The surface we are looking at belongs to SirA, the sporulation inhibitor of replication protein from Oceanobacillus. The patch that the binder covers is mostly helical, with aromatic and aliphatic side chains lying among polar and charged ones. Everything said here about binding comes from computed structures and computed outcomes, not from measurements.

Here is the target sequence: MYTYSIFSVKSEIAVHYFYKTSVLFRFFKEFKECPRLTYLQLQYNYVIEPLQLSLVAAYLRSLTDDVNIEKKDKYIQIFWEGKSLTIYEDGHHIELTCSSIQEAEEFFFPILRNSPGFYFVINNRLNDYGWLSVKNNKLINNQIFFSYP

And here is the starting minibinder, 94 residues long: MTIMEIIEALRQEAKAVARIFARYRDEMSDEGLLELIRRLEAIEARFYPLNDNANPAEVKLGWKVLEVINDGLNKIERELWRRARARGGGPPPR

Folding the sequences together gives this model.
Amino acid sequence: MYTYSIFSVKSEIAVHYFYKTSVLFRFFKEFKECPRLTYLQLQYNYVIEPLQLSLVAAYLRSLTDDVNIEKKDKYIQIFWEGKSLTIYEDGHHIELTCSSIQEAEEFFFPILRNSPGFYFVINNRLNDYGWLSVKNNKLINNQIFFSYP
Amino acid sequence: MTIMEIIEALRQEAKAVARIFARYRDEMSDEGLLELIRRLEAIEARFYPLNDNANPAEVKLGWKVLEVINDGLNKIERELWRRARARGGGPPPR
């Protein structure tokens, strides 16, 4: 079972730290461990733009009719071709749970790569991290993907 | 001393640790490098309780403190990993 944390990072922060991904990784890990600390919340809100579950669901439905989407109060389940993903809204970011890396990289990550914004992803099982890119189906450091305004 | 001045002083303390690492890396023992890590962590702990009601300028400066600390920790940890790999072992415990 794989868990990914996905953060929508403000453009000026993403540009500045594009080649300093380990700085963002260490901060996001610390925030997740102690999310109630006021100074961490203030620093977090300085760095990220909110990523809302309802917008994710609407975007997913606009891309394909071949998936079944079940929206619950705090999560979305997506079913296709005998596979499934679960997406949780955890604070101001998204937690993705899937049974294989392939489910995230073949289905969900391409959707984010084609949407506006800068998305920083942490594979919490492997502690891999990096920016999503247009031509990459796995987490990588030191790549920029273009977001559409 | 204002909150902005306190935050700036913490930033300068973290930069001083980073400069020690940059200047003396090859002369420092693993224990010396671990002490630099502990100093950066202590600076971070002093930063944490600041500014429960921070204004935007204070938040921005605070992020620069966190940048210096996290960059320093990453660089020192990378050097410790480089040394451990050169010996054929795993990383030293923190």
């Amino acid at each position: 079972m794989y868990t990914y944390s996905i953060f929508s990072v403000k453009s000026e922060i993403a540009v500045h730290y594009f080649y300093k991904t380990s700085v963002l990784f260490r901060f996001f890990k610390e925030f997740k461990e102690c999310p109630r600390l006021t100074y961490l919340q203030l620093q977090y809100n300085y760095v990220i733009e909110p990523l809302q579950l309802s917008l994710v669901a609407a975007y997913l439905r606009s891309l394909t009719d071949d998936v079944n989407i079940e929206k619950k109060d705090k999560y979305i389940q997506i079913f296709w071709e005998g596979k499934s993903l679960t997406i949780y809204e955890d604070g101001h970011h998204i937690e993705l749970t899937c049974s294989s890396i392939q489910e995230a990289e073949e289905f969900f990550f391409p959707i984010l790569r084609n949407s506006p914004g800068f998305y920083f992803v942490i594979n919490n099982r492997l502690n891999d991290y990096g920016w999503l890119s247009v031509k990459n189906n796995k987490l990588i450091n030191n790549q920029i993907f273009f977001s559409y305004p | 001393m204002t909150i902005m001045e306190i935050i700036e002083a913490l930033r300068q303390e973290a930069k001083a640790v980073a400069r020690i690492f940059a200047r003396y890396r090859d002369e420092m023992s693993d224990e010396g490098l671990l002490e630099l890590i502990r100093r950066l962590e202590a600076i971070e702990a002093r930063f944490y309780p600041l500014n429960d009601n921070a204004n935007p300028a204070e938040v921005k400066l605070g992020w620069k403190v966190l940048e210096v600390i996290n960059d320093g920790l990453n660089k020192i940890e990378r050097e410790l990993w480089r040394r451990a790999r050169a010996r054929g072992g795993g990383p030293p415990p923190r």

The binder lays its third helix along this patch, with its second helix touching alongside. Each design makes one change to the best design so far, which we will call the incumbent, and is compared with it.

We begin in the binder's third helix, with phenylalanine in place of Val59. This is predicted to destabilize the complex severely. The valine rests against the target's Leu42, Gln43 and Tyr46, and its backbone hydrogen-bonds to Gln43. With phenylalanine, no reliable bound arrangement emerges, so we can only infer that the ring is too large for the space. Valine stays.

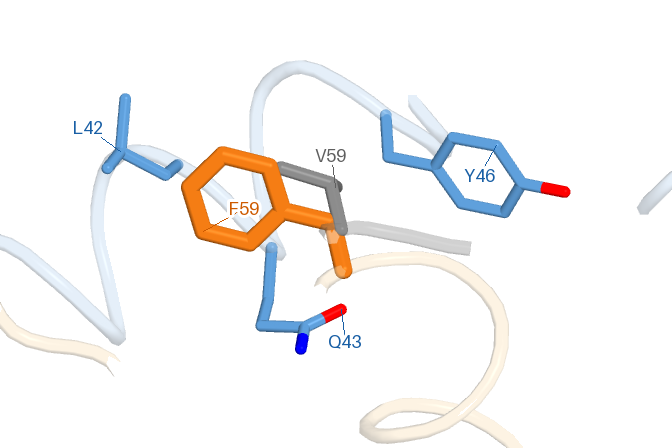
Phenylalanine in place of Val59, with the old side chain in gray, the new one in orange, and the target's Leu42, Gln43 and Tyr46 in blue. Only one of the repeated predictions is pictured each time, with dashes for its possible hydrogen bonds; the text counts only contacts that most of the models share.

Further along that helix, isoleucine in place of Glu67 leaves the modelled interaction about as strong as before. The glutamate lies against the target's Tyr17, hydrogen-bonds to it, and forms a salt bridge with Lys20. Isoleucine keeps only the packing with Tyr17. Perhaps the polar bonds only just repay the cost of desolvating and ordering a flexible glutamate. The incumbent stands.

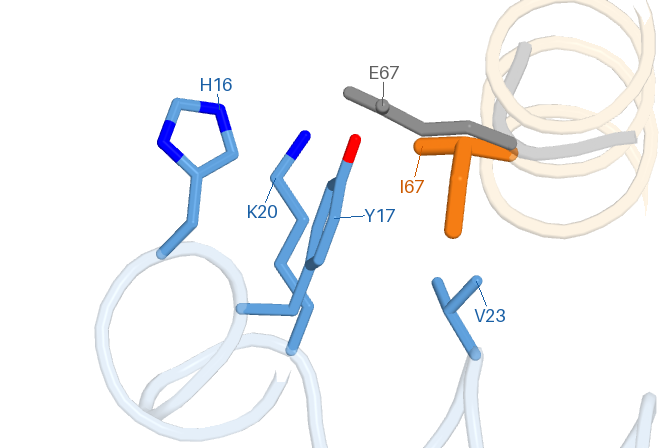
Isoleucine in place of Glu67, beside the target's His16, Tyr17, Lys20 and Val23.

With arginine in place of Trp63, the design is predicted to bind far more weakly. This tryptophan reaches from the third helix to the target's Tyr17, Phe27, Gln43, Tyr46 and Val47. It also hydrogen-bonds to Tyr17 and, through its backbone, to Gln43. The arginine variant cannot be placed on the target with confidence, plausibly because a charged, flexible side chain suits this largely aromatic pocket poorly.

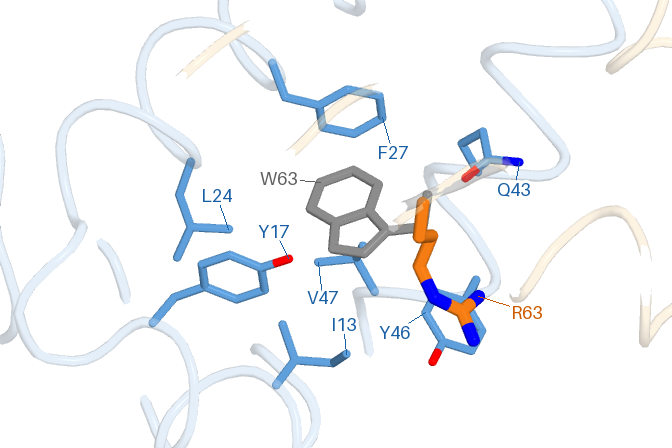
Arginine in place of Trp63, laid onto the incumbent's pose among target residues including Tyr17, Phe27, Gln43 and Tyr46.

What about isoleucine in place of Trp63? It too is expected to hurt badly, and again the binding geometry is uncertain. Isoleucine is hydrophobic, but it has neither the broad face of the indole nor its hydrogen-bond donor. Together, the two designs suggest that the pocket asks for size and shape as well as nonpolar character. We keep the tryptophan.

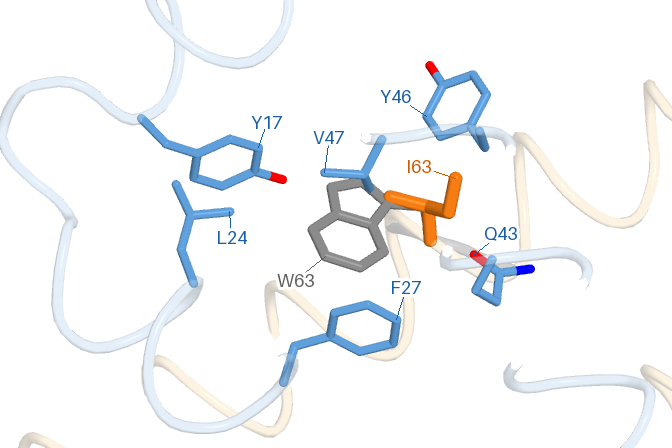
Isoleucine in place of Trp63, laid onto the incumbent's pose with the target's Tyr17, Leu24, Phe27, Gln43, Tyr46 and Val47.

Next comes tyrosine in place of Asn70, and the modelled interaction gets stronger. Two turns beyond the tryptophan, the asparagine touches the target's Val23 and Arg26. Tyrosine keeps both and extends to Phe27 and Glu30, so the gain probably comes from a ring covering more surface. Elsewhere, the binder's Asn74 stops leaning on the target's Ser22, and the binder's Arg94 no longer sits near the like charge of Arg26. This design becomes the incumbent.

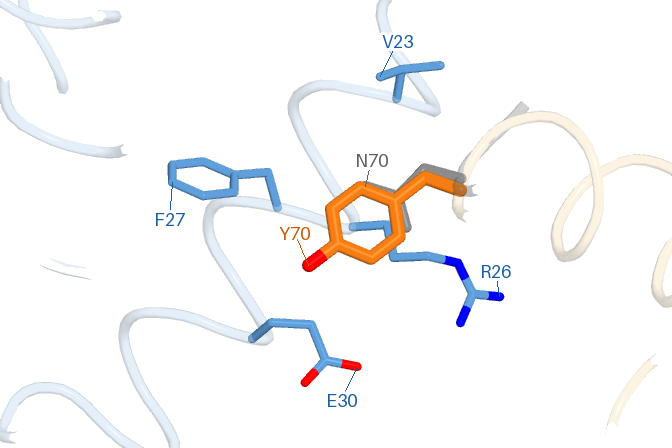
Tyrosine in place of Asn70, with the target's Val23, Arg26, Phe27 and Glu30.

Asparagine in place of Glu77, later in the third helix, is predicted to destabilize the complex greatly. The glutamate forms a salt bridge with the target's Arg26, whereas the shorter, neutral asparagine finds no lasting partner. The binder's Leu73 loses its contact with Arg26 as well. The charge pair may therefore both attract the arginine and hold it where the leucine can reach it. Glutamate remains.

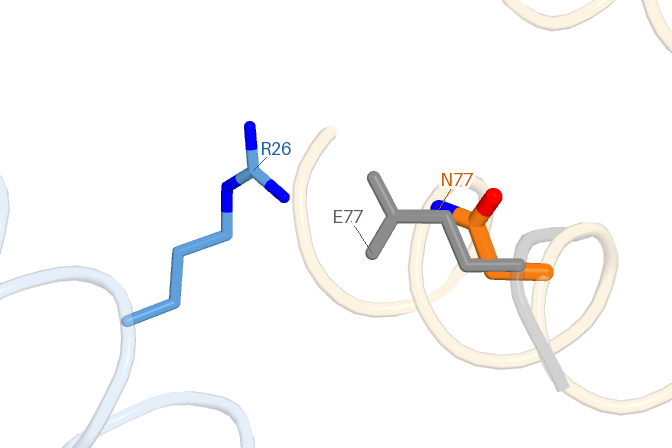
Asparagine in place of Glu77, shown with the target's Arg26.

Now take tryptophan in place of Tyr70. The modelled interaction gets much weaker. Tryptophan still meets the target's Arg26, Phe27 and Glu30, but it misses Val23, and the binder's Leu66 comes away from Phe27. A reasonable reading is that the double ring fits awkwardly and disturbs its neighbors, so the site rewards bulk only up to a point. Tyrosine is retained.

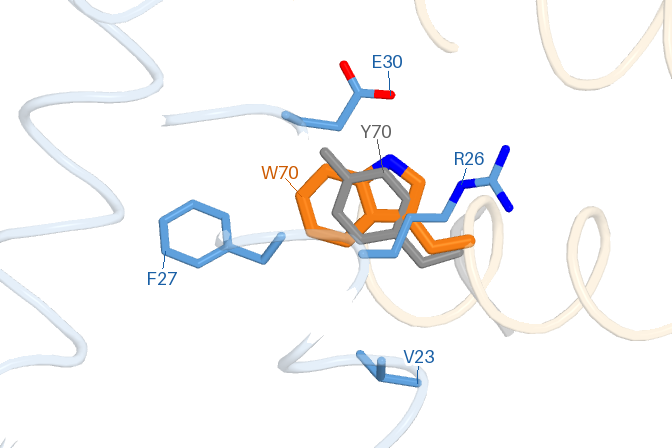
Tryptophan in place of Tyr70, beside the target's Val23, Arg26, Phe27 and Glu30.

Putting aspartate in place of Gly62 is expected to hurt a great deal. Either residue, at this spot in the third helix, only grazes the target's Gln43. The differences appear nearby: the binder's Trp63 loses its backbone hydrogen bond to Gln43, and its Leu66 loses contact with the target's Phe27. Adding a charged side chain where there was none may crowd this part of the interface. The change is dropped.

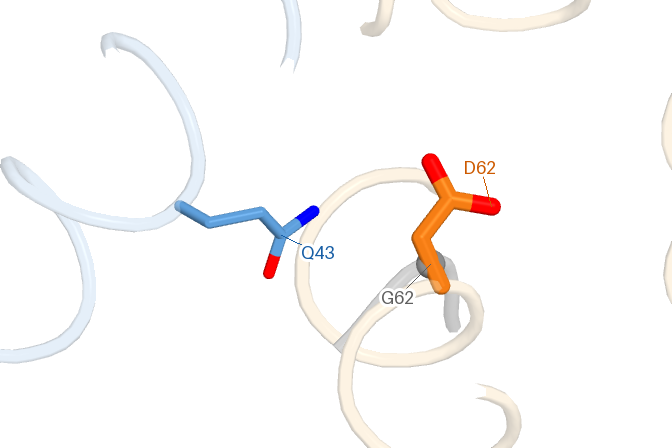
Aspartate in place of Gly62, near the target's Gln43.

The design with leucine in place of Asn74 is predicted to bind much more weakly. In the incumbent, this third-helix asparagine hydrogen-bonds to the target's Ser22 and Arg26. Leucine is similar in size and touches the target's Ser22 and Tyr148, but its side chain cannot form hydrogen bonds. Nonpolar contact seems a poor substitute for them here, and asparagine stays.

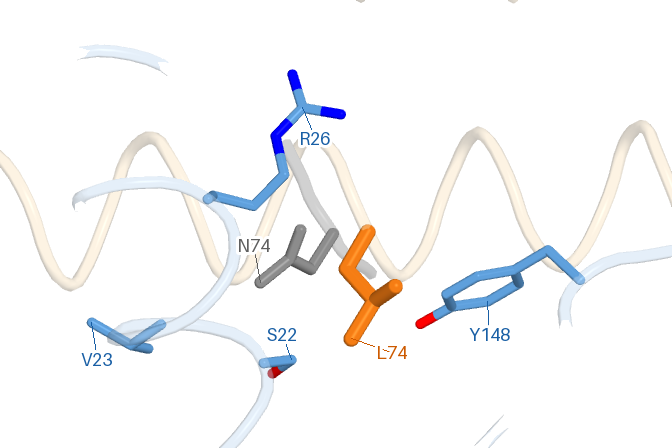
Leucine in place of Asn74, with the target's Ser22, Val23, Arg26 and Tyr148.

Methionine in place of Leu66 is expected neither to help nor to hurt appreciably. From the middle of the third helix, both side chains lie against the target's Phe27 and Gln43. Two hydrophobic residues of similar volume apparently do the same job, and the incumbent keeps its leucine.

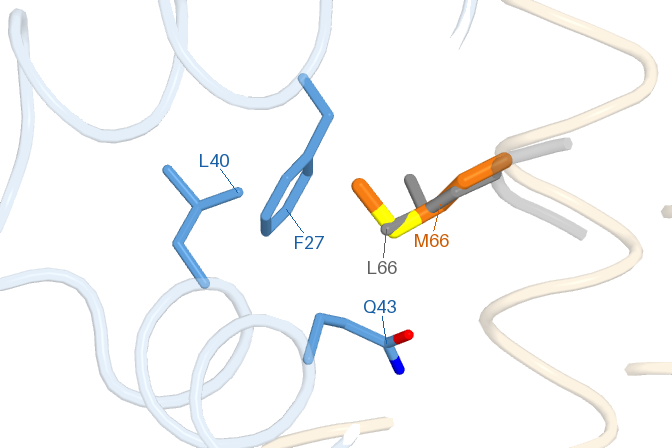
Methionine in place of Leu66, among the target's Phe27, Leu40 and Gln43.

With serine in place of Asp71, the predicted stability of the complex is essentially unchanged. Both residues merely brush the target's Val23 from the third helix, which suggests that the negative charge contributes little. The binder's Tyr48 loses a contact with the target's Leu40, at no evident cost. We do not carry this change forward.

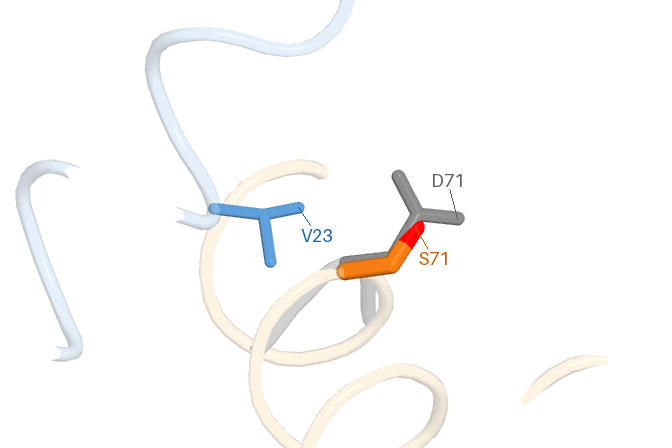
Serine in place of Asp71, next to the target's Val23.

Aspartate in place of Glu67 is predicted to stabilize the complex. Like glutamate, it rests against the target's Tyr17, hydrogen-bonds to it, and pairs with the charge of Lys20, so the contacts do not explain the gain. One possibility is that a shorter side chain gives up less freedom to make the same bonds. That would also fit glutamate faring about the same as isoleucine. This is our new incumbent, carrying Asp67 and Tyr70.

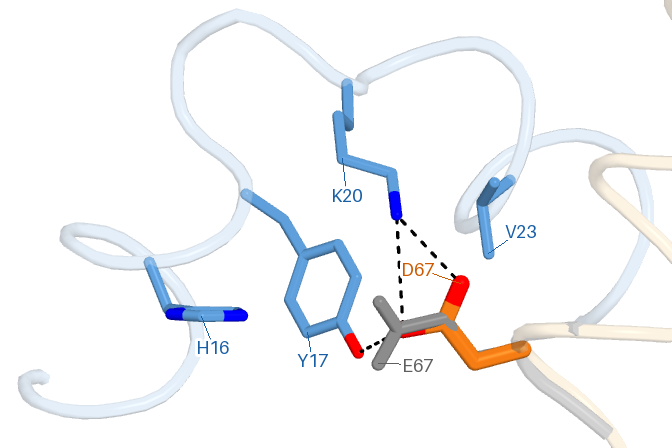
Aspartate in place of Glu67, with the target's His16, Tyr17, Lys20 and Val23.

Moving to the second helix, we put alanine in place of Tyr48, and the design is predicted to bind more tightly. The tyrosine, which starts out against the target's Glu30 and Tyr39, lies against Leu37 and Leu40 in the incumbent. Alanine instead sits against Tyr39. Meanwhile, the binder's Glu44 gains packing and a hydrogen bond with Tyr39, and is no longer close to the like charge of Glu30. The smaller side chain may let the helix settle around the target's ring, outweighing a lost contact between the binder's Tyr70 and the target's Val23. Ala48 joins the incumbent.

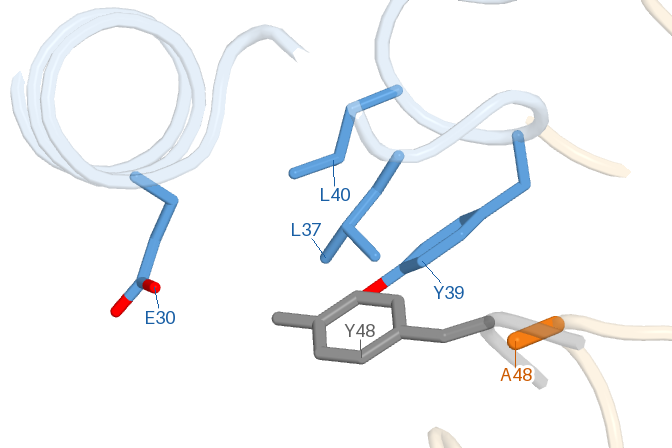
Alanine in place of Tyr48, beside the target's Glu30, Leu37, Tyr39 and Leu40.

With leucine in place of Ala48, the modelled interaction gets weaker. Leucine still touches the target's Tyr39, but the binder's Glu44 loses its packing against that ring and is again near the target's Glu30. Since both leucine and tyrosine trail alanine, bulk here seems to keep the neighboring glutamate from its more favorable position. Alanine stays.

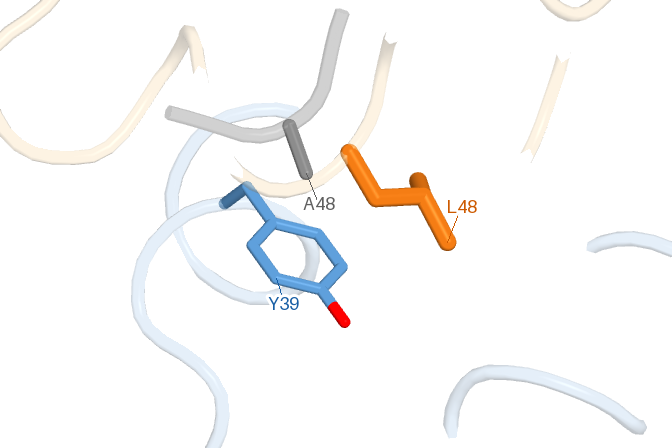
Leucine in place of Ala48, shown with the target's Tyr39.

Back in the third helix, leucine in place of Asp71 makes little difference to predicted binding. Leucine makes fuller contact with the target's Val23, which aspartate only skims. With aspartate, serine and leucine all faring alike, this looks like a tolerant edge position where extra contact adds little. The incumbent is unchanged.

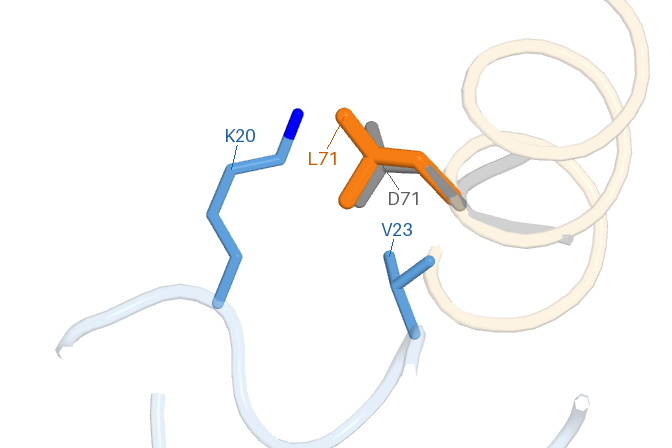
Leucine in place of Asp71, near the target's Lys20 and Val23.

Serine in place of Asn51, in the second helix, leaves the modelled interaction about where it was. The asparagine leans on the target's Tyr39 and hydrogen-bonds to Gln43, while serine keeps only the Tyr39 contact. That hydrogen bond seems to be worth little overall, perhaps because water can replace it. We keep the asparagine.

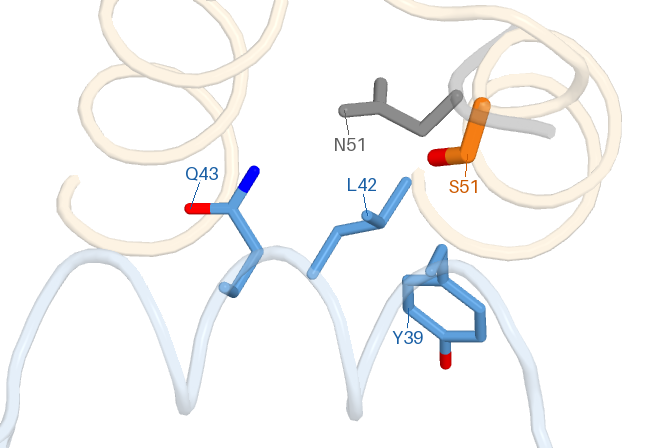
Serine in place of Asn51, with the target's Tyr39, Leu42 and Gln43.

The best design overall therefore has alanine in place of Tyr48, aspartate in place of Glu67 and tyrosine in place of Asn70. It is predicted to bind far more tightly than the starting design, and its interface is modelled with confidence.

Here is its sequence: MTIMEIIEALRQEAKAVARIFARYRDEMSDEGLLELIRRLEAIEARFAPLNDNANPAEVKLGWKVLDVIYDGLNKIERELWRRARARGGGPPPR

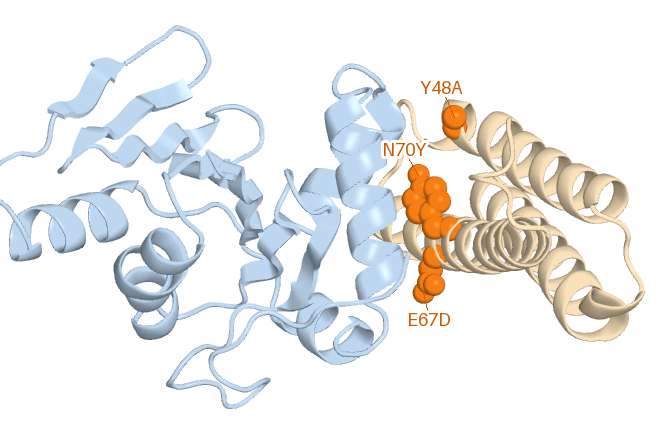
The whole final complex, with the target in pale blue, the binder in pale orange, and the side chains that differ from the start as orange spheres.

So what does SirA want from a binder? The predictions favor a helix anchored by tryptophan at position 63, in the pocket lined by the target's Tyr17, Leu24, Phe27, Gln43, Tyr46 and Val47. Around that anchor, they favor a compact valine at binder position 59, glycine at 62, and a medium-sized hydrophobic residue, leucine or methionine, at 66. At 67 they prefer the short acid, aspartate, facing the target's Tyr17 and Lys20.

Around the target's Arg26, the favored binder offers a tyrosine ring at 70, a hydrogen-bonding asparagine at 74 and a salt-bridging glutamate at 77. On the second helix, it keeps position 48 small, which appears to let its Glu44 meet the target's Tyr39. Binder positions 51 and 71 tolerate the changes tried.

The predictions argue against extra bulk at 48 or 59, a larger ring at 70, aspartate at 62, and giving up the tryptophan at 63 or the polar partners of the target's Ser22 and Arg26.